The target is lysozyme from Liberibacter, possibly a single domain of it.

Target sequence: MKFLTQVFKVSPSLIDAGENRISAIGDFVFNLGIARYRGSTLRKRVDVGDWKSASDECKKWCSAGQEKLRGLVLRRKVEADLLLKD

Starting nanobody, numbered sequentially along the chain: QVQLQESGGGLVQAGGSLRLSCAASGITISTNYAAWYRQTPGKQRERIAIISNRGDIFYVDSVKGRFTISRDDAKNTMYLQMNSLIPEDTAVYYCNLERYAYYRRTDFWGRGTQVTVSS

The predicted pose of the binder on its target:
Amino acid sequence: MKFLTQVFKVSPSLIDAGENRISAIGDFVFNLGIARYRGSTLRKRVDVGDWKSASDECKKWCSAGQEKLRGLVLRRKVEADLLLKD
Amino acid sequence: QVQLQESGGGLVQAGGSLRLSCAASGITISTNYAAWYRQTPGKQRERIAIISNRGDIFYVDSVKGRFTISRDDAKNTMYLQMNSLIPEDTAVYYCNLERYAYYRRTDFWGRGTQVTVSS
Repeated sequence: MKFLTQVFKVSPSLIDAGENRISAIGDFVFNLGIARYRGSTLRKRVDVGDWKSASDECKKWCSAGQEKLRGLVLRRKVEADLLLKD
Repeated sequence: QVQLQESGGGLVQAGGSLRLSCAASGITISTNYAAWYRQTPGKQRERIAIISNRGDIFYVDSVKGRFTISRDDAKNTMYLQMNSLIPEDTAVYYCNLERYAYYRRTDFWGRGTQVTVSS
């Protein structure tokens, strides 16, 4: 996928992080865009393999404006759970 | 051509401090992922500290607050400042560089330096 090429350019170490973690970040970027990922604290935690903190950071991305959206909460939870598997 | 050489290990009493150095040649530390690992007999090598290629730092819980990873770009050298040492820190310590190019990972390792903490 072309957006996964962008993900690996931003976070080279993901290539070895396992398919669950790659899928989690791929889904995050597909949903929210590469620019938001690149500038995020989530990216900083991914880059050093701090998967617990990465999972916690991922869960924070669940709002539109000031409203917490249930669909985003559920999607972030799936991604966050995948970051902790392997 | 790539060489990583650790120094600064040795015998130290509990509560003491050591600073490990890793001098690199043939590769630039500041543009790669740099890490310290340690290994005790009968156990797998454990990564205890890392600096990412963008300067983000992570420590495992067992050393957080006591150990500090750093680098000196001008000297192409990475350091591990180890404070408040306990006997459980006794291990061979290895410096490691991870280079990612063309979607491939290459690891470079030093020979290791022994750290022994006596009670």

Every structure and outcome here is a prediction, and none rests on a binding measurement.

## Mutant 1

The nanobody edits are S52->E and I57->L in CDR2 and Y100->K in CDR3. S52 rests against target D47, I57 grazes target V48, and Y100 covers target P12, S13 and I15.

The mutant is expected to be a much weaker binder, so the starting design remains the current lead. No reliable complex emerges. Glutamate may be repelled by target D47, and lysine may be a poor substitute for a flat ring, but the effects cannot be separated.

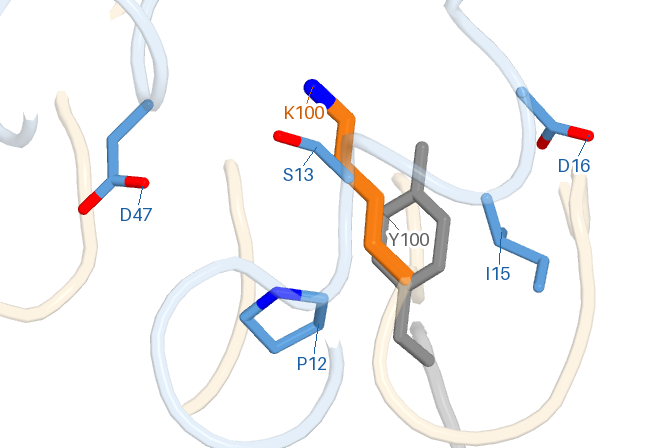
Y100->K is overlaid on the earlier pose near target P12, S13 and I15, with the old side chain gray, the new one orange and target residues blue. These views use one predicted model apiece and draw its polar contacts as dashes; the text counts only contacts that most of the models share.

## Mutant 2

This mutant combines S52->N, I57->T and E98->I. S52 sits against target D47, I57 skims target V48, and E98 in CDR3 has no lasting contact.

It outperforms the starting design in silico and becomes the current lead. N52 leans on target V48, T57 still only skims it, and I98 stays off the target. Binder R54 also settles against target R43. The longer asparagine may fill space better than serine, though any of the edits could be responsible.

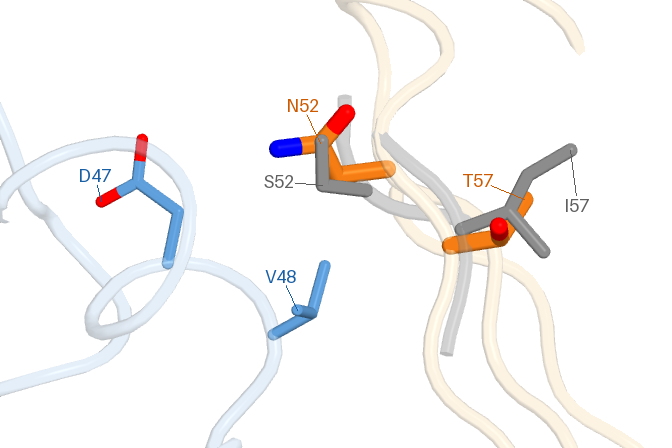
S52->N and I57->T are shown beside target D47 and V48.

## Mutant 3

The single edit A34->L changes a CDR1 residue with no stable target contact.

The edit is computed to be favorable and is carried forward. L34 makes no stable contact either, but its neighbor Y33 now meets target P12, and binder N52 hydrogen-bonds to target D47. Framework R47 loses its hydrogen bond to the backbone of target V48. The larger side chain probably acts indirectly, adjusting how the binding loops sit.

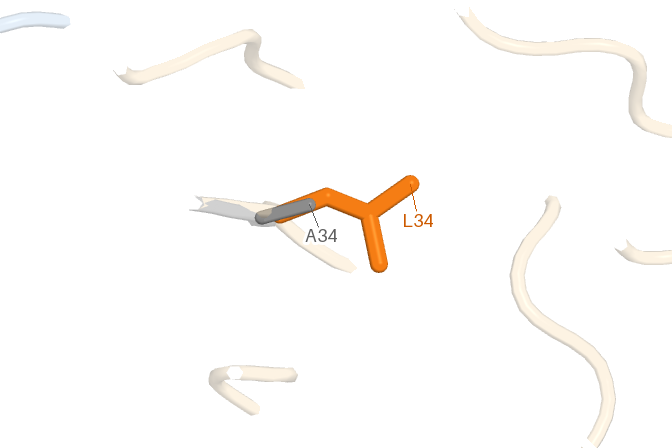
A34->L is shown with no target residue near enough to draw.

## Mutant 4

Y103->L replaces a CDR3 tyrosine that lies against target F8 in the current lead.

Predicted binding is about the same, and the edit is not kept. Leucine also reaches target F8, suggesting that a nonaromatic hydrophobic side chain can serve this contact.

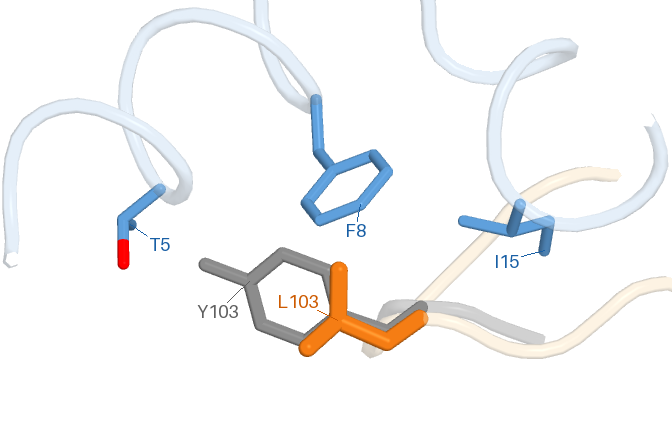
Y103->L is shown with target T5, F8 and I15.

## Mutant 5

F58->L in CDR2 comes with R99->S and Y102->N in CDR3. F58 spans target V48, G49 and D50, while the other two lack persistent contacts.

The mutant is predicted to bind more tightly and becomes the current lead. L58 keeps target V48 and D50 but not G49, and S99 and N102 stay off the target. Binder Y33 and N52 gain packing against target D47, and Y103 takes over target I15 from Y100. A smaller residue at 58 may let the nanobody settle differently, but the CDR3 edits could matter as much.

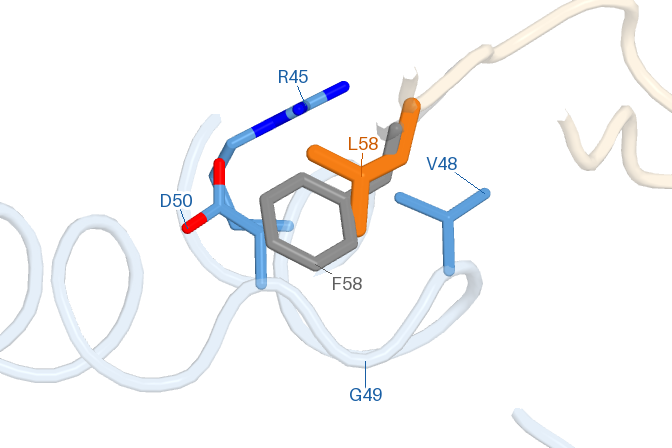
F58->L is shown near target R45, V48, G49 and D50.

## Mutant 6

The edits are Y33->Q, D56->M and Y103->M. Y33 touches target P12, S13 and D47. D56 in CDR2 forms a salt bridge with target R43 and rests on K44, and Y103 meets target F8 and I15.

Together they are expected to hurt greatly and are discarded. The nanobody can no longer be placed with confidence. Losing the ring at 33 or the salt bridge at 56 is a plausible cause, since position 103 has already tolerated leucine.

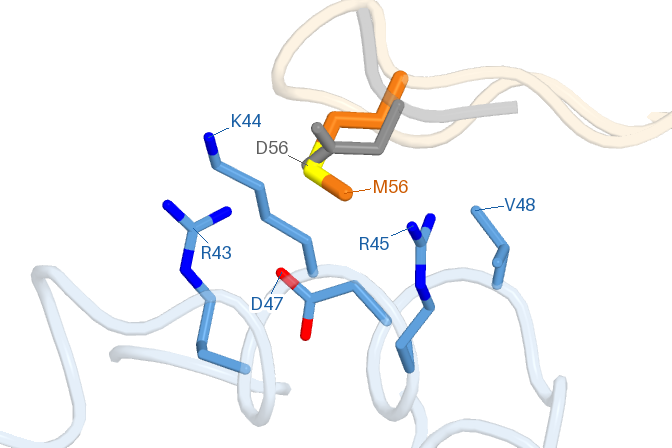
D56->M is shown near target R43, K44 and D47.

## Mutant 7

Here Y33->S joins R54->K and Y100->F. Y33 contacts target P12, S13 and D47, and Y100 shares the first two. R54 in CDR2 lies against target R43 despite their like charges.

The mutant underperforms badly in silico, so the current lead stands. S33 has no steady contact, K54 keeps the charge repulsion without the packing, and binder N52 lets go of target D47. F100 retains its contacts and adds target I15, while binder R105 gains packing on target D16. These gains apparently cannot offset the losses around 33, 52 and 54.

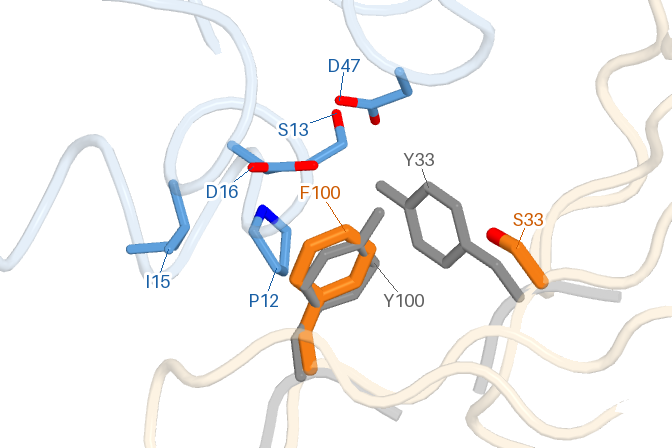
Y100->F and Y33->S are shown with target P12, S13, I15 and D47.

## Mutant 8

Y103->F removes the hydroxyl from the ring that touches target F8 and I15.

The edit is computed to be roughly neutral, and tyrosine stays. F103 keeps both contacts and adds target T5 and K9. The hydroxyl seems dispensable, and touching more residues does not necessarily improve a design.

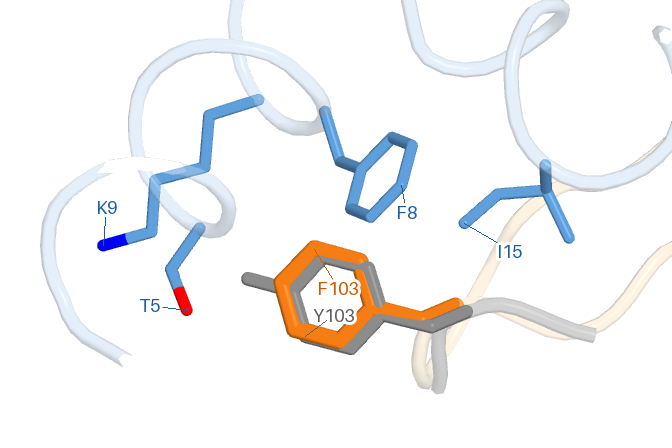
Y103->F is shown among target T5, F8, K9 and I15.

## Mutant 9

L34->A, N52->S and L58->F each restore a starting residue. L34 is off the target, N52 hydrogen-bonds to target D47 and rests against it and V48, and L58 touches target V48 and D50.

This mutant is predicted to bind far more weakly and is set aside. S52 still touches target D47 but loses the hydrogen bond and V48, while F58 matches the contacts of leucine. Hydrogen bonds appear from binder R47 to the target V48 backbone and from Y100 to target D16, without making up the difference. The earlier edits appear to matter as a group, with the N52 bond one likely contributor.

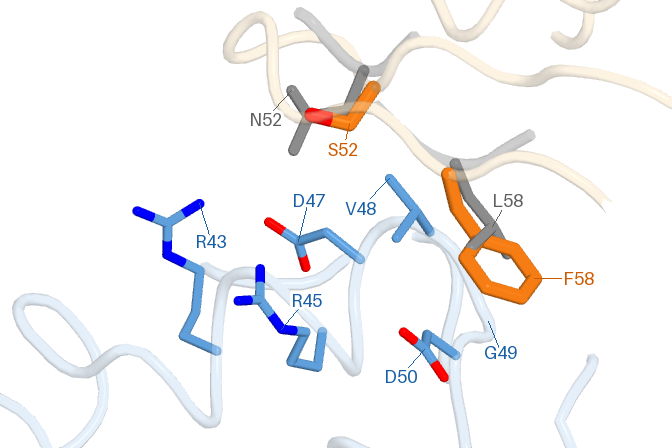
L58->F and N52->S are shown near target D47, V48 and D50.

## Mutant 10

Y33->D alone replaces the CDR1 ring that contacts target P12, S13 and D47.

The edit is computed to be strongly unfavorable and is rejected. No dependable binding arrangement remains, and this time position 33 is isolated as the cause. Aspartate is probably too short to bridge these target residues, and it would bring negative charge near target D47.

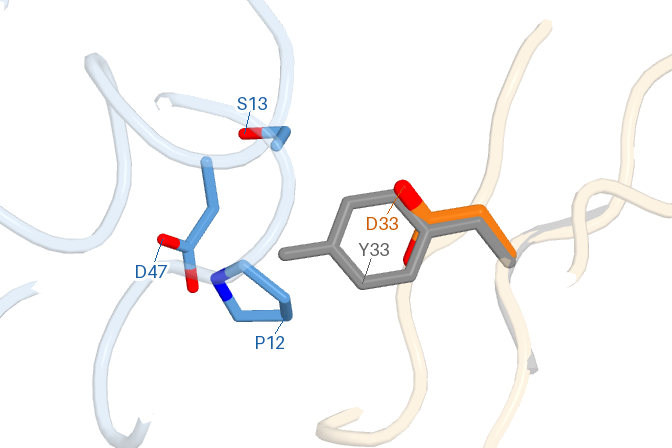
Y33->D is overlaid on the earlier pose beside target P12, S13 and D47.

## Mutant 11

N52->S, R54->Y and L58->G all fall in CDR2. N52 bonds to target D47 and touches V48, R54 lies along target R43, and L58 covers target V48 and D50.

The result is expected to be a far weaker binder, leaving the current lead in place. S52 only brushes target D47 and V48, and G58 hardly reaches V48. Y54 maintains contact with target R43 without the like charge, so the shortened side chains at 52 and 58 are the likelier cause.

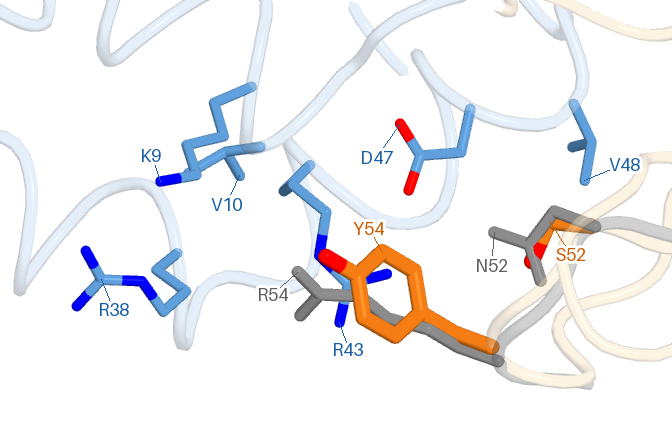
R54->Y and N52->S are shown with target V10, R43, D47 and V48.

## Mutant 12

The edits are T57->I, Y100->F and Y103->Q. T57 makes a backbone hydrogen bond to target R45, Y100 sits on target P12 and S13, and Y103 meets target F8 and I15.

The combination is expected to hurt substantially and is dropped. I57 loses the bond and merely grazes target V48, while Q103 keeps target I15 but loses F8. F100 holds its contacts, and binder Y33 and N52 lose packing against target D47. Both the missing bond and a polar residue facing a hydrophobic patch may contribute.

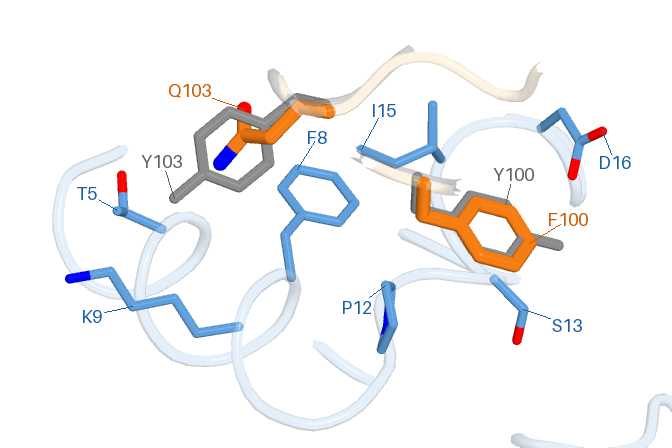
Y100->F and Y103->Q are shown near target F8, P12, S13 and I15.

## Mutant 13

This mutant carries Y33->S, R54->K and Y100->Q. Both tyrosines touch target P12 and S13, Y33 also reaches target D47, and R54 rests on target R43.

It underperforms the current lead by a wide margin in silico and is not adopted. No convincing complex forms. Mutant 7 differs only in having phenylalanine at 100 and still has a defined interface, which suggests that a ring there helps hold the nanobody in place.

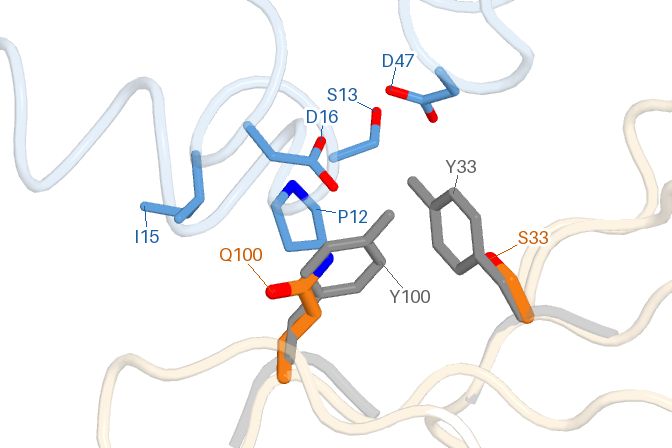
Y100->Q and Y33->S are overlaid on the earlier pose near target P12, S13 and D47.

## Mutant 14

Y33->R is combined with L58->Y and Y103->F. Y33 contacts target P12, S13 and D47, L58 target V48 and D50, and Y103 target F8 and I15.

The mutant is predicted to bind much more weakly, and the current lead is unchanged. R33 trades the ring's packing for a hydrogen bond to the target D47 backbone, and binder N52 loses its hold on D47. Y58 and F103 preserve their contacts, F103 adds target K9, and Y100 gains a hydrogen bond to target D16. Since Y103->F alone is neutral, suspicion falls mainly on R33, though Y58 is not cleared.

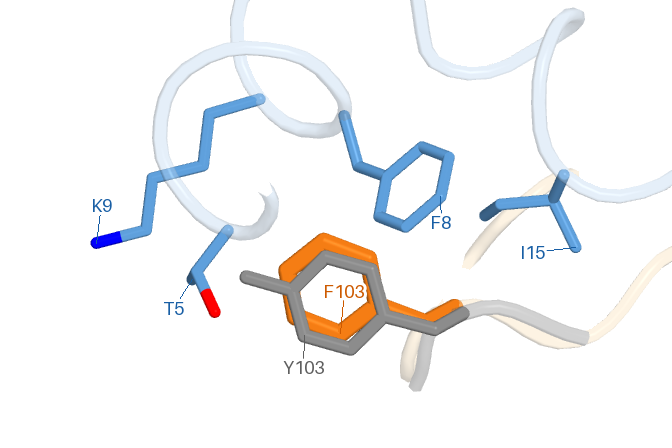
Y103->F is shown beside target T5, F8, K9 and I15.

## Mutant 15

Y100->D alone changes the CDR3 ring lying over target P12 and S13.

The edit is computed to be highly unfavorable, so Y100 is retained. The mutant has no trustworthy placement on the target. Aromatic rings pack well against proline, and a short, charged side chain probably cannot replace that surface.

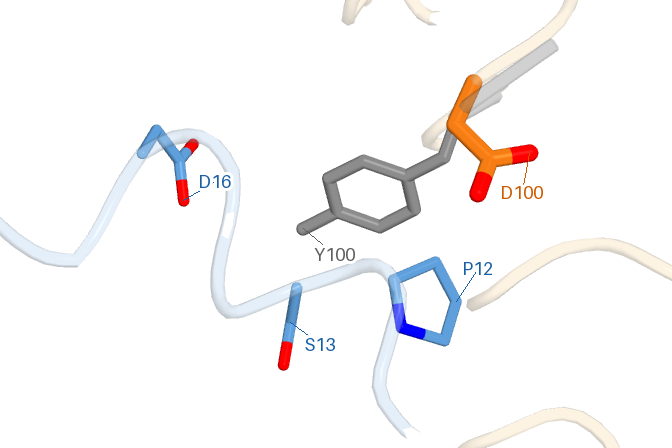
Y100->D is overlaid on the earlier pose by target P12, S13 and D16.

## Mutant 16

The edits are Y33->F, N52->I and R105->L. Y33 touches target P12, S13 and D47, N52 hydrogen-bonds to target D47, and R105 in CDR3 forms a salt bridge with target D16.

This mutant is expected to be a much weaker binder and is discarded. Its position on the target is uncertain, so new contacts offer no explanation. Each edit removes a polar group, suggesting that hydrophobic bulk cannot replace at least one of them.

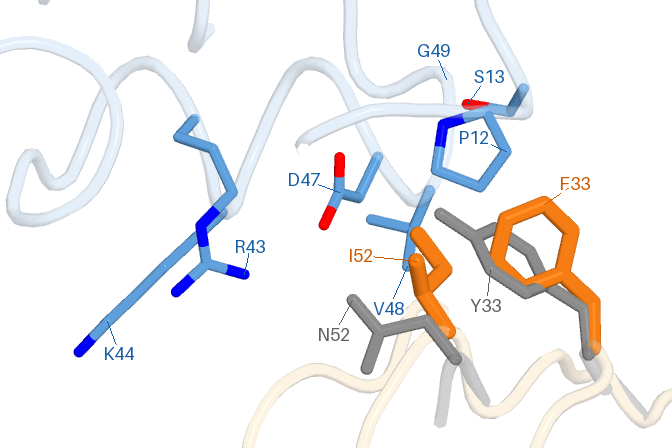
Y33->F and N52->I are overlaid on the earlier pose near target P12, S13, D47 and V48.

## What the predictions favor

The best design overall is mutant 5, which carries A34->L, S52->N, I57->T, F58->L, E98->I, R99->S and Y102->N. It has a confidently modelled interface and is predicted to bind far more tightly than the starting nanobody.

Final sequence: QVQLQESGGGLVQAGGSLRLSCAASGITISTNYLAWYRQTPGKQRERIAIINNRGDTLYVDSVKGRFTISRDDAKNTMYLQMNSLIPEDTAVYYCNLISYANYRRTDFWGRGTQVTVSS

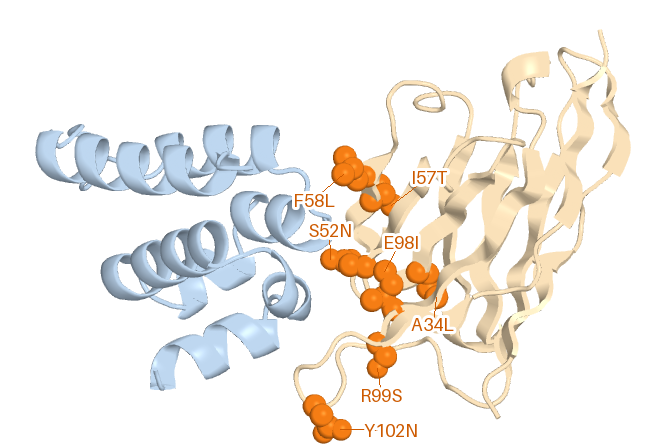
The final complex shows the target in pale blue and the binder in pale orange, with side chains that differ from the start as orange spheres.

The predictions favor tyrosines at binder positions 33 and 100, both lying on target P12 and S13. These have the firmest evidence, since aspartate at either one alone is highly unfavorable. Position 103 is more permissive, accepting tyrosine, phenylalanine or leucine against target F8. Leucine at 34 helps without a direct contact.

Evidence elsewhere comes from combined edits. It favors asparagine at 52 to hydrogen-bond with target D47, threonine at 57 with its backbone bond to target R45, and leucine at 58, which joins binder I50 on target V48. It also supports keeping an acid at 56 opposite target R43 and a base at 105 opposite target D16.

The predictions argue against small or charged residues at 33 and 100 and, less certainly, against shrinking 52 and 58 or removing the salt bridges. Extra contacts elsewhere do not compensate in any mutant that loosens the hold on target D47.